# Tuning an antibody against an OmpR family regulator

The surface this antibody Fv covers is a tyrosine-studded helix, bordered by loops rich in arginine. It belongs to a DNA-binding response regulator of the OmpR family, from Actinomycetes. All structures and changes in binding described here come from computer prediction, with no laboratory measurement behind them.

Target: MRALLRRHDDGPPTLDLGERWLDVAGRRVVGGAEGPVELSGRECQLLHLFASHPRHVLTRDELRRRVFEDADSPGAVDTYVYYLRRKLGRGVVRTVRGLGYQMGSA

Starting design: VH: QVQLVETGGGLVQPGGSLRLSCEASEITFSDYWMTWVRQAPGKGLEWVSLIPPSGNSYLSDSLKGRFTVSRDNSKNTMNLEMNSLRAGDTAVYYCARVEIEDDYYIDVWGQGTTVTVSS VL: AIQLTQSPSSLSASVGDRVTITCQATHDTGYEVNWYQQKPGKAPKLLIYDTDRLHTGVPSRFSGSGFGTTFTFTISSLQPEDIATYFCHQIDPDPSIFGPGTKVEIK

In silico complex, binder last:
């Protein structure tokens, strides 16, 4: 019972990425051999969306509307997918040719 | 027609420094990712750096600490600062434009500028 | 990190021959392989992106195929102007990685 109080509030403090976990509040990926990987706010928001819908293919338009609604830059979705892949490895997000992106394994 | 022009190449002694510049013509430079790619005489292509519109650059691991890439979107320029140059840095240096919207590819290349490191 | 190899490293063929170059990646790349042509003394030029998509103005004798770790570049009927070195290319997430190149000559 006392252990459950740390996780009582609004759901899990971490999301399973496969081999690692996303700490949403801390904006970091934890559980890897090289220690925590710090994420920017947008990187964390994007990865959170993928990890919350792991079997869904998210189109570029859906991703833009849900994560980058304020963004002016063209290609913002592809840019932040590249940032995630640089930080977490290519396999963290899968490209679905002609449609968009899907959660991979991290 | 988009053109990329590199300048700043030349002969330099080992341990020396050079600053390469790339000027883009007629485009919305601030919208594009840019890259430096080099080619040693008779060798293949080697990636040097990648710099998004935001300016948060990525450098080849072997060049970190010696090279710095930057861009000035208001002047349509990208720069490569090269320090502690070695014979192995002798190459033609290309600046190039990266398209990322569907997939990553290099669609426009400059003609290159030659850096020669020798005593 | 992803490494790319190409085979053969060089080849000679006659005008009109079919030429095939293979690119191998150490890790699954999906469709994310590009092909560049570099003629002697010139800058590289994009021919094919995303495995099989021809860049604007590229002749239809050039084609690509593959998925995952193995990719093929084909010139259906070699022309004299196709003398060049051909590079496969993988961007992301490690720095942009080029294959070592394949030199194509006319015999």
């Amino acid at each position: 019972m006392r252990a459950l109080l740390r996780r009582h509030d609004d759901g899990p403090p971490t999301l399973d990425l496969g081999e690692r976990w996303l700490d949403v509040a801390g904006r970091r990926v934890v559980g890897g051999a090289e220690g925590p990987v710090e994420l920017s706010g947008r990187e964390c928001q994007l990865l959170h969306l993928f990890a919350s819908h792991p079997r869904h293919v998210l189109t570029r338009d859906e991703l833009r509307r849900r994560v980058f609604e304020d963004a002016d830059s063209p290609g913002a979705v592809d840019t932040y997918v590249y940032y995630l892949r640089r930080k977490l490895g290519r396999g963290v997000v899968r490209t679905v040719r002609g449609l968009g992106y899907q959660m991979g394994s991290a | 027609q988009v053109q990329l022009v590199e300048t700043g190449g030349g002969l330099v002694q080992p341990g020396g420094s050079l600053r390469l510049s790339c000027e883009a013509s007629e485009i919305t430079f601030s919208d594009y990712w840019m890259t430096w790619v080099r080619q040693a005489p008779g060798k293949g292509l080697e990636w040097v750096s990648l710099i998004p519109p935001s300016g948060n650059s990525y450098l080849s691991d072997s060049l970190k600490g010696r090279f710095t890439v930057s861009r000035d979107n208001s002047k349509n320029t990208m720069n490569l600062e090269m320090n502690s140059l070695r014979a192995g840095d002798t190459a033609v240096y290309y600046c190039a434009r990266v398209e990322i919207e569907d997939d990553y590819y290099i669609d426009v290349w400059g003609q290159g500028t030659t850096v020669t490191v020798s005593s | 990190a992803i490494q790319l190899t190409q085979s053969p490293s060089s080849l000679s063929a006659s005008v009109g021959d079919r030429v095939t170059i293979t690119c191998q990646a150490t890790h699954d790349t999906g469709y994310e392989v590009n092909w560049y042509q570099q003629k002697p003394g010139k800058a590289p030029k994009l021919l094919i992106y995303d495995t099989d998509r021809l860049h604007t103005g590229v002749p239809s004798r050039f084609s690509g195929s593959g998925f995952g770790t193995t990719f093929t570049f084909t010139i259906s009927s070699l022309q004299p102007e196709d003398i060049a070195t051909y590079f496969c290319h993988q961007i992301d997430p490690d720095p942009s990685i080029f294959g070592p190149g394949t030199k194509v000559e006319i015999k």

Numbering runs sequentially along each chain. Antibody residues are marked VH or VL, and unmarked residues belong to the target.

At the start, VH Trp33, VH Leu50, VH Tyr58 and VH Tyr104 gather around Tyr82 on the helix, while acidic VL side chains pair with Arg85, Arg90 and Arg97. Each step mutates the working design, the best so far, and is compared with it.

## Step 1

VH Asp102Glu + VL Tyr31Met ranks worse. Originally, VH Asp102 makes a backbone hydrogen bond with Arg60, and the VL Tyr31 ring rests against Arg97. Both replacements are more flexible, but the variant has no reliable pose to show whether that matters.

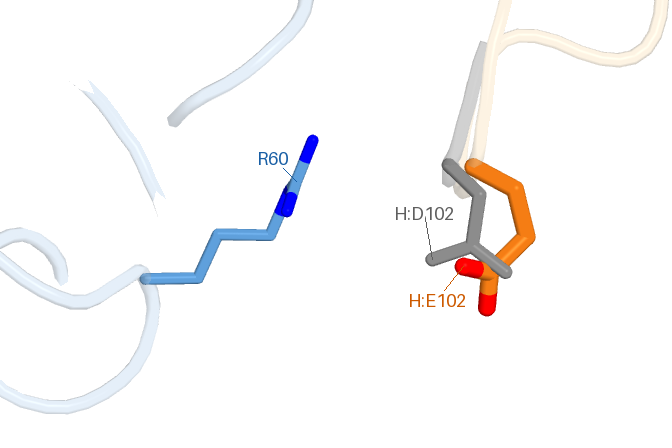
VH Asp102Glu overlaid on the earlier pose beside Arg60, with the old side chain gray, the new one orange and target residues blue. Throughout, dashed lines are the polar contacts of just the one model drawn; only those that persist from model to model count as bonds in the text.

## Step 2

VH Ile100Gln + VL Asp92Ile is predicted to be damaging. The first puts a polar group where isoleucine touched Thr79, and the second removes a salt bridge to Arg85. Either could hurt, and the model cannot place this variant with confidence.

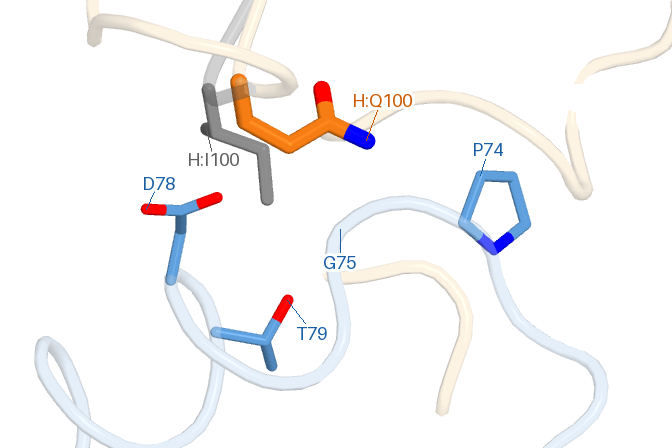
VH Ile100Gln overlaid on the earlier pose, with Pro74, Gly75, Asp78 and Thr79.

## Step 3

VH Asp102Gly + VL Thr29Ala + VL Glu32Asp + VL Asp50Lys is disfavored by the calculation, and no clear pose emerges. VL Glu32, which paired with Arg85 and Arg90, is shortened, while VL Asp50, a partner of Arg97, turns positive. Charge repulsion is plausible, though all four mutations remain suspects.

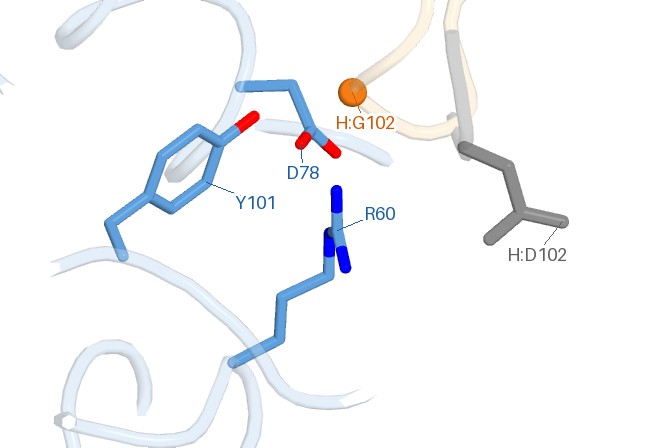
VH Asp102Gly overlaid on the earlier pose, with Arg60, Asp78 and Tyr101.

## Step 4

VH Ser54Asp + VL Asp50Tyr is predicted to be tolerated, ranking about level. In CDR-H2, a serine that grazed Tyr83 becomes an aspartate that hydrogen-bonds to it. VL Tyr50 lies against Arg97 but gives up the salt bridge. Gain and loss may cancel, and the starting design stays in place.

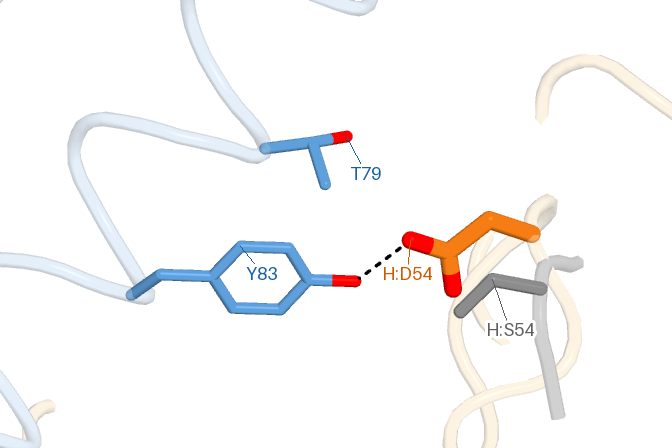
VH Ser54Asp with Thr79 and Tyr83.

## Step 5

VH Tyr104His + VL Pro95Val scores below the working design. VH Tyr104, in CDR-H3, leans on Tyr82 and hydrogen-bonds to the Asp78 backbone, whereas VL Pro95 only brushes Arg86. Histidine may be too short to do both of the tyrosine's jobs, but the new pose is uncertain.

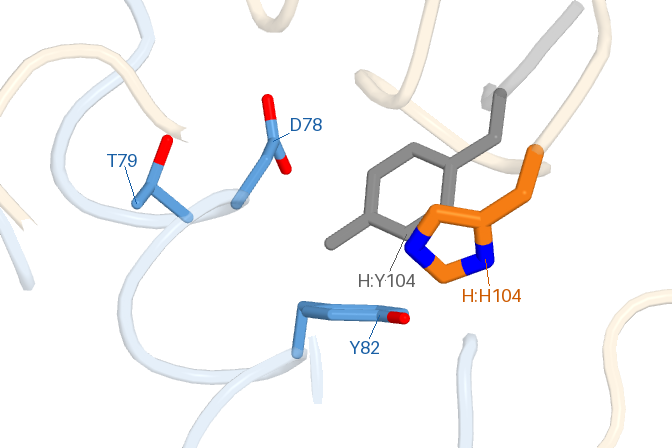
VH Tyr104His with Asp78, Thr79 and Tyr82.

## Step 6

VH Trp33Tyr + VH Tyr104Met + VL Asp28Thr + VL Pro95Trp is predicted to weaken binding. Two rings facing Tyr82 change together, including the tryptophan that also contacts Thr79 and Tyr83. The two VL sites had only marginal contacts. Without a dependable pose, the cause stays open.

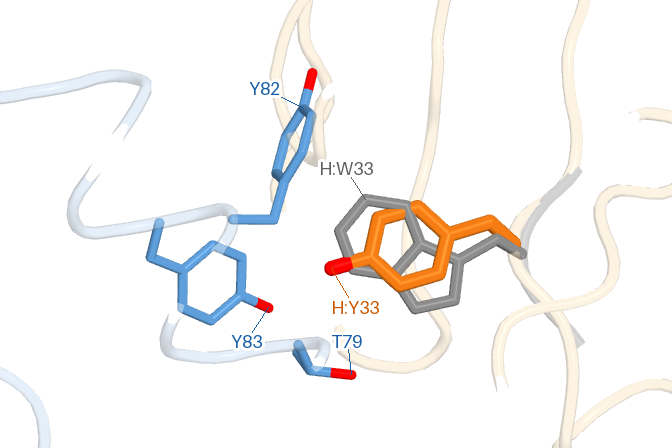
VH Trp33Tyr overlaid on the earlier pose, with Thr79, Tyr82 and Tyr83.

## Step 7

VH Tyr104Gly + VL Thr29Arg + VL Tyr31Phe + VL Asp94Tyr ranks worse, with no convincing docking. Glycine removes a whole ring from beside Tyr82, and VL Arg29 brings positive charge where threonine made a backbone hydrogen bond with Arg90. Both are plausible costs.

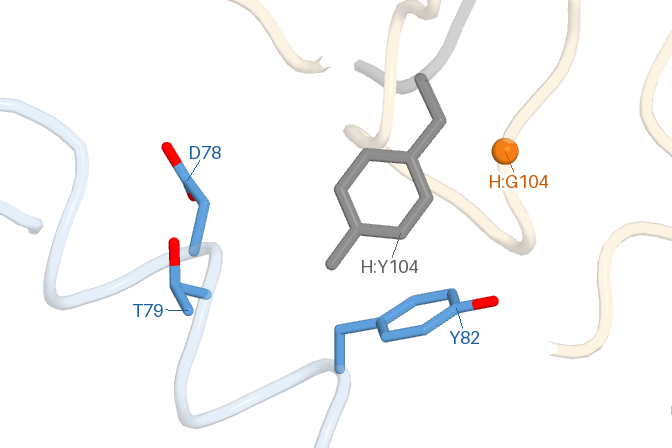
VH Tyr104Gly with Asp78, Thr79 and Tyr82.

## Step 8

The calculation weighs VH Trp33Tyr + VL Asp52Trp and disfavors the pair. The indole that hydrogen-bonded to Thr79 is gone, as is an acid that paired with Arg97. The pose is again unresolved. Tyrosine at VH 33 has now fared poorly twice, though never alone.

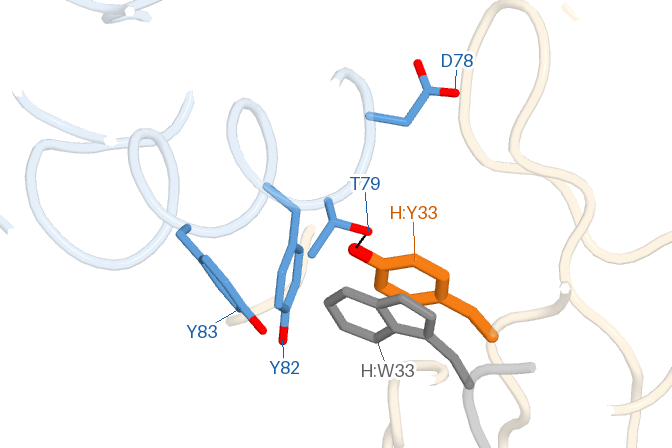
VH Trp33Tyr with Asp78, Thr79, Tyr82 and Tyr83.

## Step 9

VH Ser54Asp + VH Glu101Lys is predicted to be advantageous and becomes the working design. VH Asp54 again hydrogen-bonds to Tyr83, this time with VL Asp50 intact. At VH 101, lysine replaces an acid close to Asp78, which may relieve repulsion, although it makes little direct contact. VH Ile100 gains a contact with Gly75, while VH Asp102 loses its bond to Arg60.

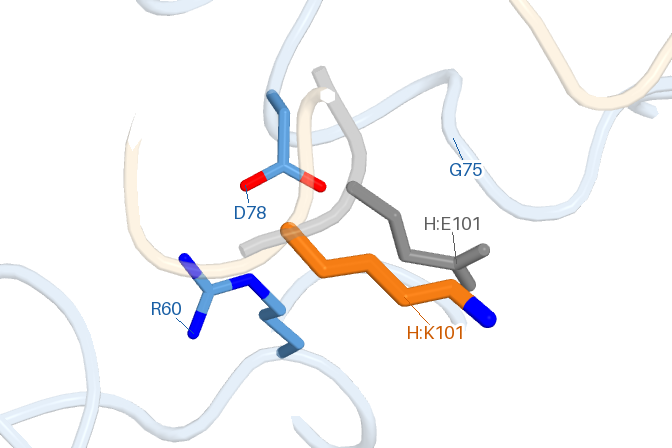
VH Glu101Lys with Arg60, Gly75 and Asp78.

## Step 10

VH Trp33Phe + VH Tyr58Phe ranks far better, and both mutations are carried forward. VH Phe33 still sits against Thr79 and Tyr82, minus the hydrogen bond. VH Phe58 keeps Tyr83 and Arg86 but leaves Tyr82.

CDR-H3 changes partners too. VH Lys101 gains backbone hydrogen bonds with Arg60 and Tyr101, VH Asp102 meets Arg97, and VH Tyr104 lets go of Asp78. The trimmer, nonpolar rings may allow the Fv to settle differently on the helix.

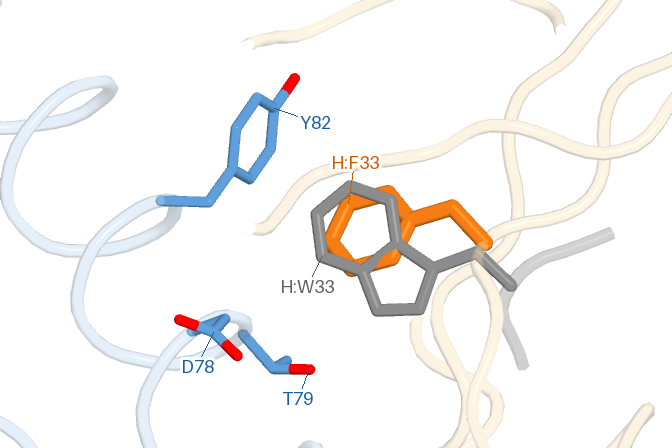
VH Trp33Phe with Asp78, Thr79 and Tyr82.

## Step 11

VH Pro52Gly + VH Phe58Tyr + VH Lys101Gly + VL Val33Leu scores about the same and is not kept. The glycines lose most contact with Tyr83 and with Arg60, Asp78 and Tyr101, respectively. However, VH Tyr58 regains Tyr82, and VH Phe33 and VH Asn56 pick up Tyr83, perhaps compensating. VL 33 stays off the interface. Evidently neither VH Phe58 nor VH Lys101 is indispensable in the model.

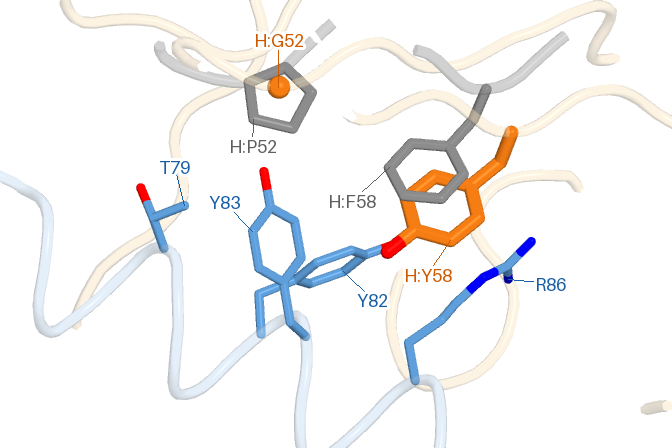
VH Phe58Tyr and VH Pro52Gly with Thr79, Tyr82, Tyr83 and Arg86.

## Step 12

VH Asp103Glu + VL Pro95Ile scores below the working design. The longer acid switches its salt bridge from Arg97 to Arg90, suggesting that reach matters as well as charge. VL 95 has no stable target contact before or after, but losing its proline could alter CDR-L3.

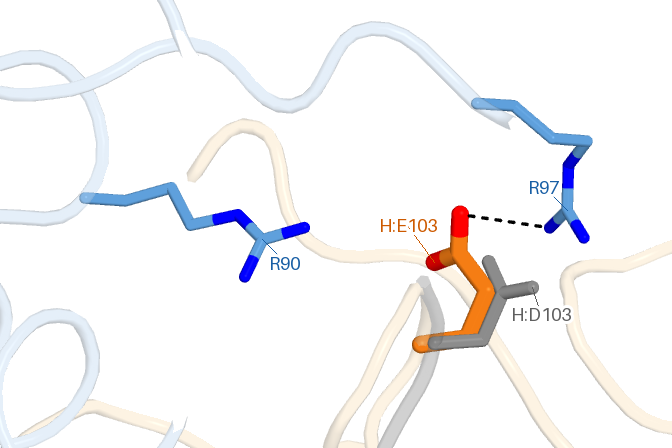
VH Asp103Glu with Arg90 and Arg97.

## Step 13

VH Glu99Arg + VH Ile100Val + VL Asp50Asn + VL Thr51Asn is predicted to strengthen binding, so all four join the working design. The contacts do not readily explain why. VH Val100 draws back from Asp78, VL Asn50 gives up the Arg97 salt bridge, and the other two sites make no lasting target contact. Elsewhere, VL Glu32 regains a salt bridge with Arg90, and VH Lys101 trades its hydrogen bond to Arg60 for packing.

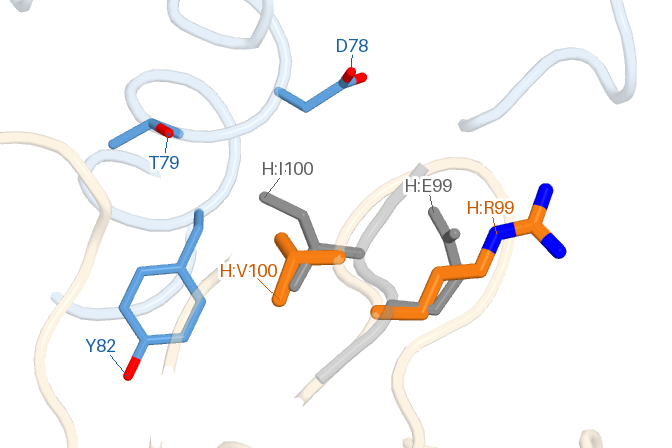
VH Ile100Val and VH Glu99Arg with Asp78, Thr79 and Tyr82.

## Step 14

VH Asp54Tyr + VH Val100Ser + VH Asp103Arg + VL Gly30Tyr ranks far worse, leaving no trustworthy pose. The aspartate bonded to Tyr83 is replaced, and the one paired with Arg97 becomes a like charge. These seem likelier causes than the other two sites, which made only glancing contact.

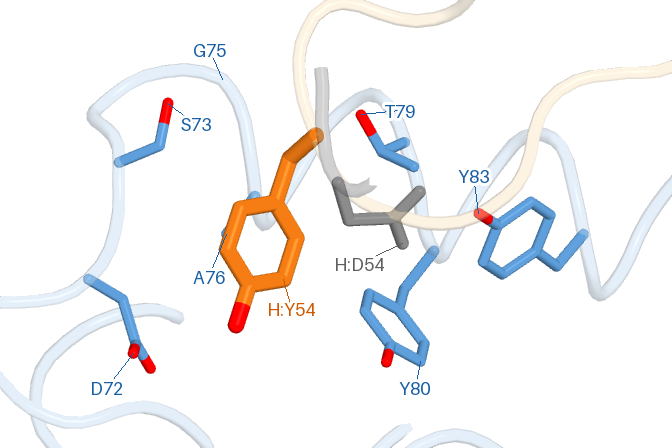
VH Asp54Tyr with the target surface around Thr79, Tyr80 and Tyr83.

## Step 15

VH Val100His + VL Asp92Phe is disfavored by the calculation. Histidine makes fuller contact with Asp78 than valine did, and phenylalanine rests on Tyr82 just as aspartate did. VH Lys101 slips off Arg60, however. The added bulk may disturb the fit, or the lost acid may be missed on this basic surface.

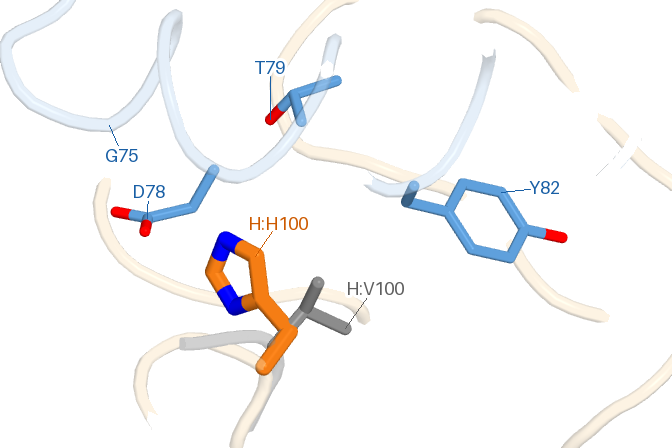
VH Val100His with Gly75, Asp78, Thr79 and Tyr82.

## Step 16

VH Asp54Trp + VH Tyr104Val is predicted to be severely damaging. Tryptophan spreads across Ser73, Ala76, Thr79 and Tyr80, keeping a backbone hydrogen bond with Tyr83. Valine scarcely reaches Tyr82 and cannot make the hydrogen bond that VH Tyr104 had formed with Arg85. VH Lys101 also loses Tyr101. Extra contact at the rim apparently cannot repay losses at the center.

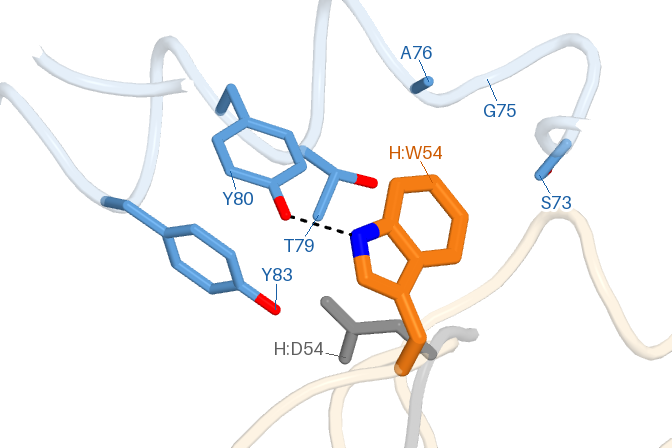
VH Asp54Trp with Ser73, Gly75, Ala76, Thr79, Tyr80 and Tyr83.

## Step 17

VH Asp103His + VL Pro95Arg scores far below the working design. Histidine touches Thr95 instead of pairing with Arg97, and VH Lys101 loses Arg60, Asp78 and Tyr101. VL Arg95 finds no partner where proline skimmed Tyr82 and Arg86. The salt bridge may help seat CDR-H3, though, as in step 12, VL Pro95 changes alongside it.

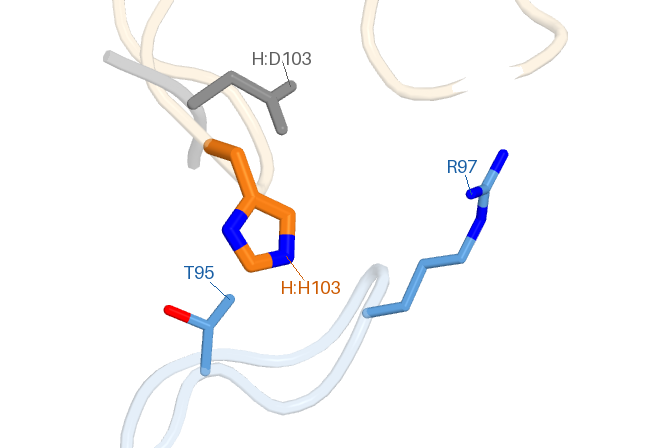
VH Asp103His with Thr95 and Arg97.

## What this target wants

The best design comes from step 13 and ranks far above the start, with a confidently predicted interface. It carries VH Trp33Phe + VH Ser54Asp + VH Tyr58Phe + VH Glu99Arg + VH Ile100Val + VH Glu101Lys + VL Asp50Asn + VL Thr51Asn.

Final design: VH: QVQLVETGGGLVQPGGSLRLSCEASEITFSDYFMTWVRQAPGKGLEWVSLIPPDGNSFLSDSLKGRFTVSRDNSKNTMNLEMNSLRAGDTAVYYCARVRVKDDYYIDVWGQGTTVTVSS VL: AIQLTQSPSSLSASVGDRVTITCQATHDTGYEVNWYQQKPGKAPKLLIYNNDRLHTGVPSRFSGSGFGTTFTFTISSLQPEDIATYFCHQIDPDPSIFGPGTKVEIK

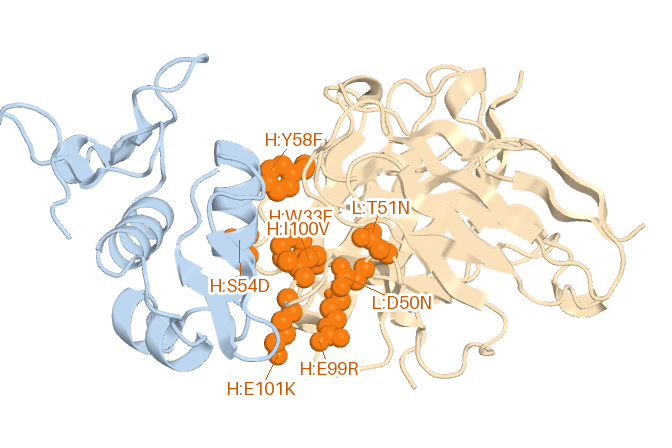
The final complex, with the target pale blue, the binder pale orange and side chains that differ from the start as orange spheres.

On the helix, the predictions favor aromatic rings: phenylalanine at VH 33 against Thr79 and Tyr82, phenylalanine or tyrosine at VH 58 against Tyr83 and Arg86, and tyrosine at VH 104 against Tyr82 and Arg85. At VH 54, they favor a small acid that hydrogen-bonds to Tyr83.

Around the helix, they favor well-placed acids: VH Asp102 for Arg60, VH Asp103 for Arg97 and VL Glu32 for Arg90. Not every acid is needed, since VL 50 accepts a neutral residue and VH 101, near Asp78, accepts lysine or glycine.

The calculations argue against bulky rings at VH 54 and against replacing VH Tyr104, VH Asp103, VL Asp92 or VL Pro95. Every mutation came with others, so these preferences remain inferences from combinations.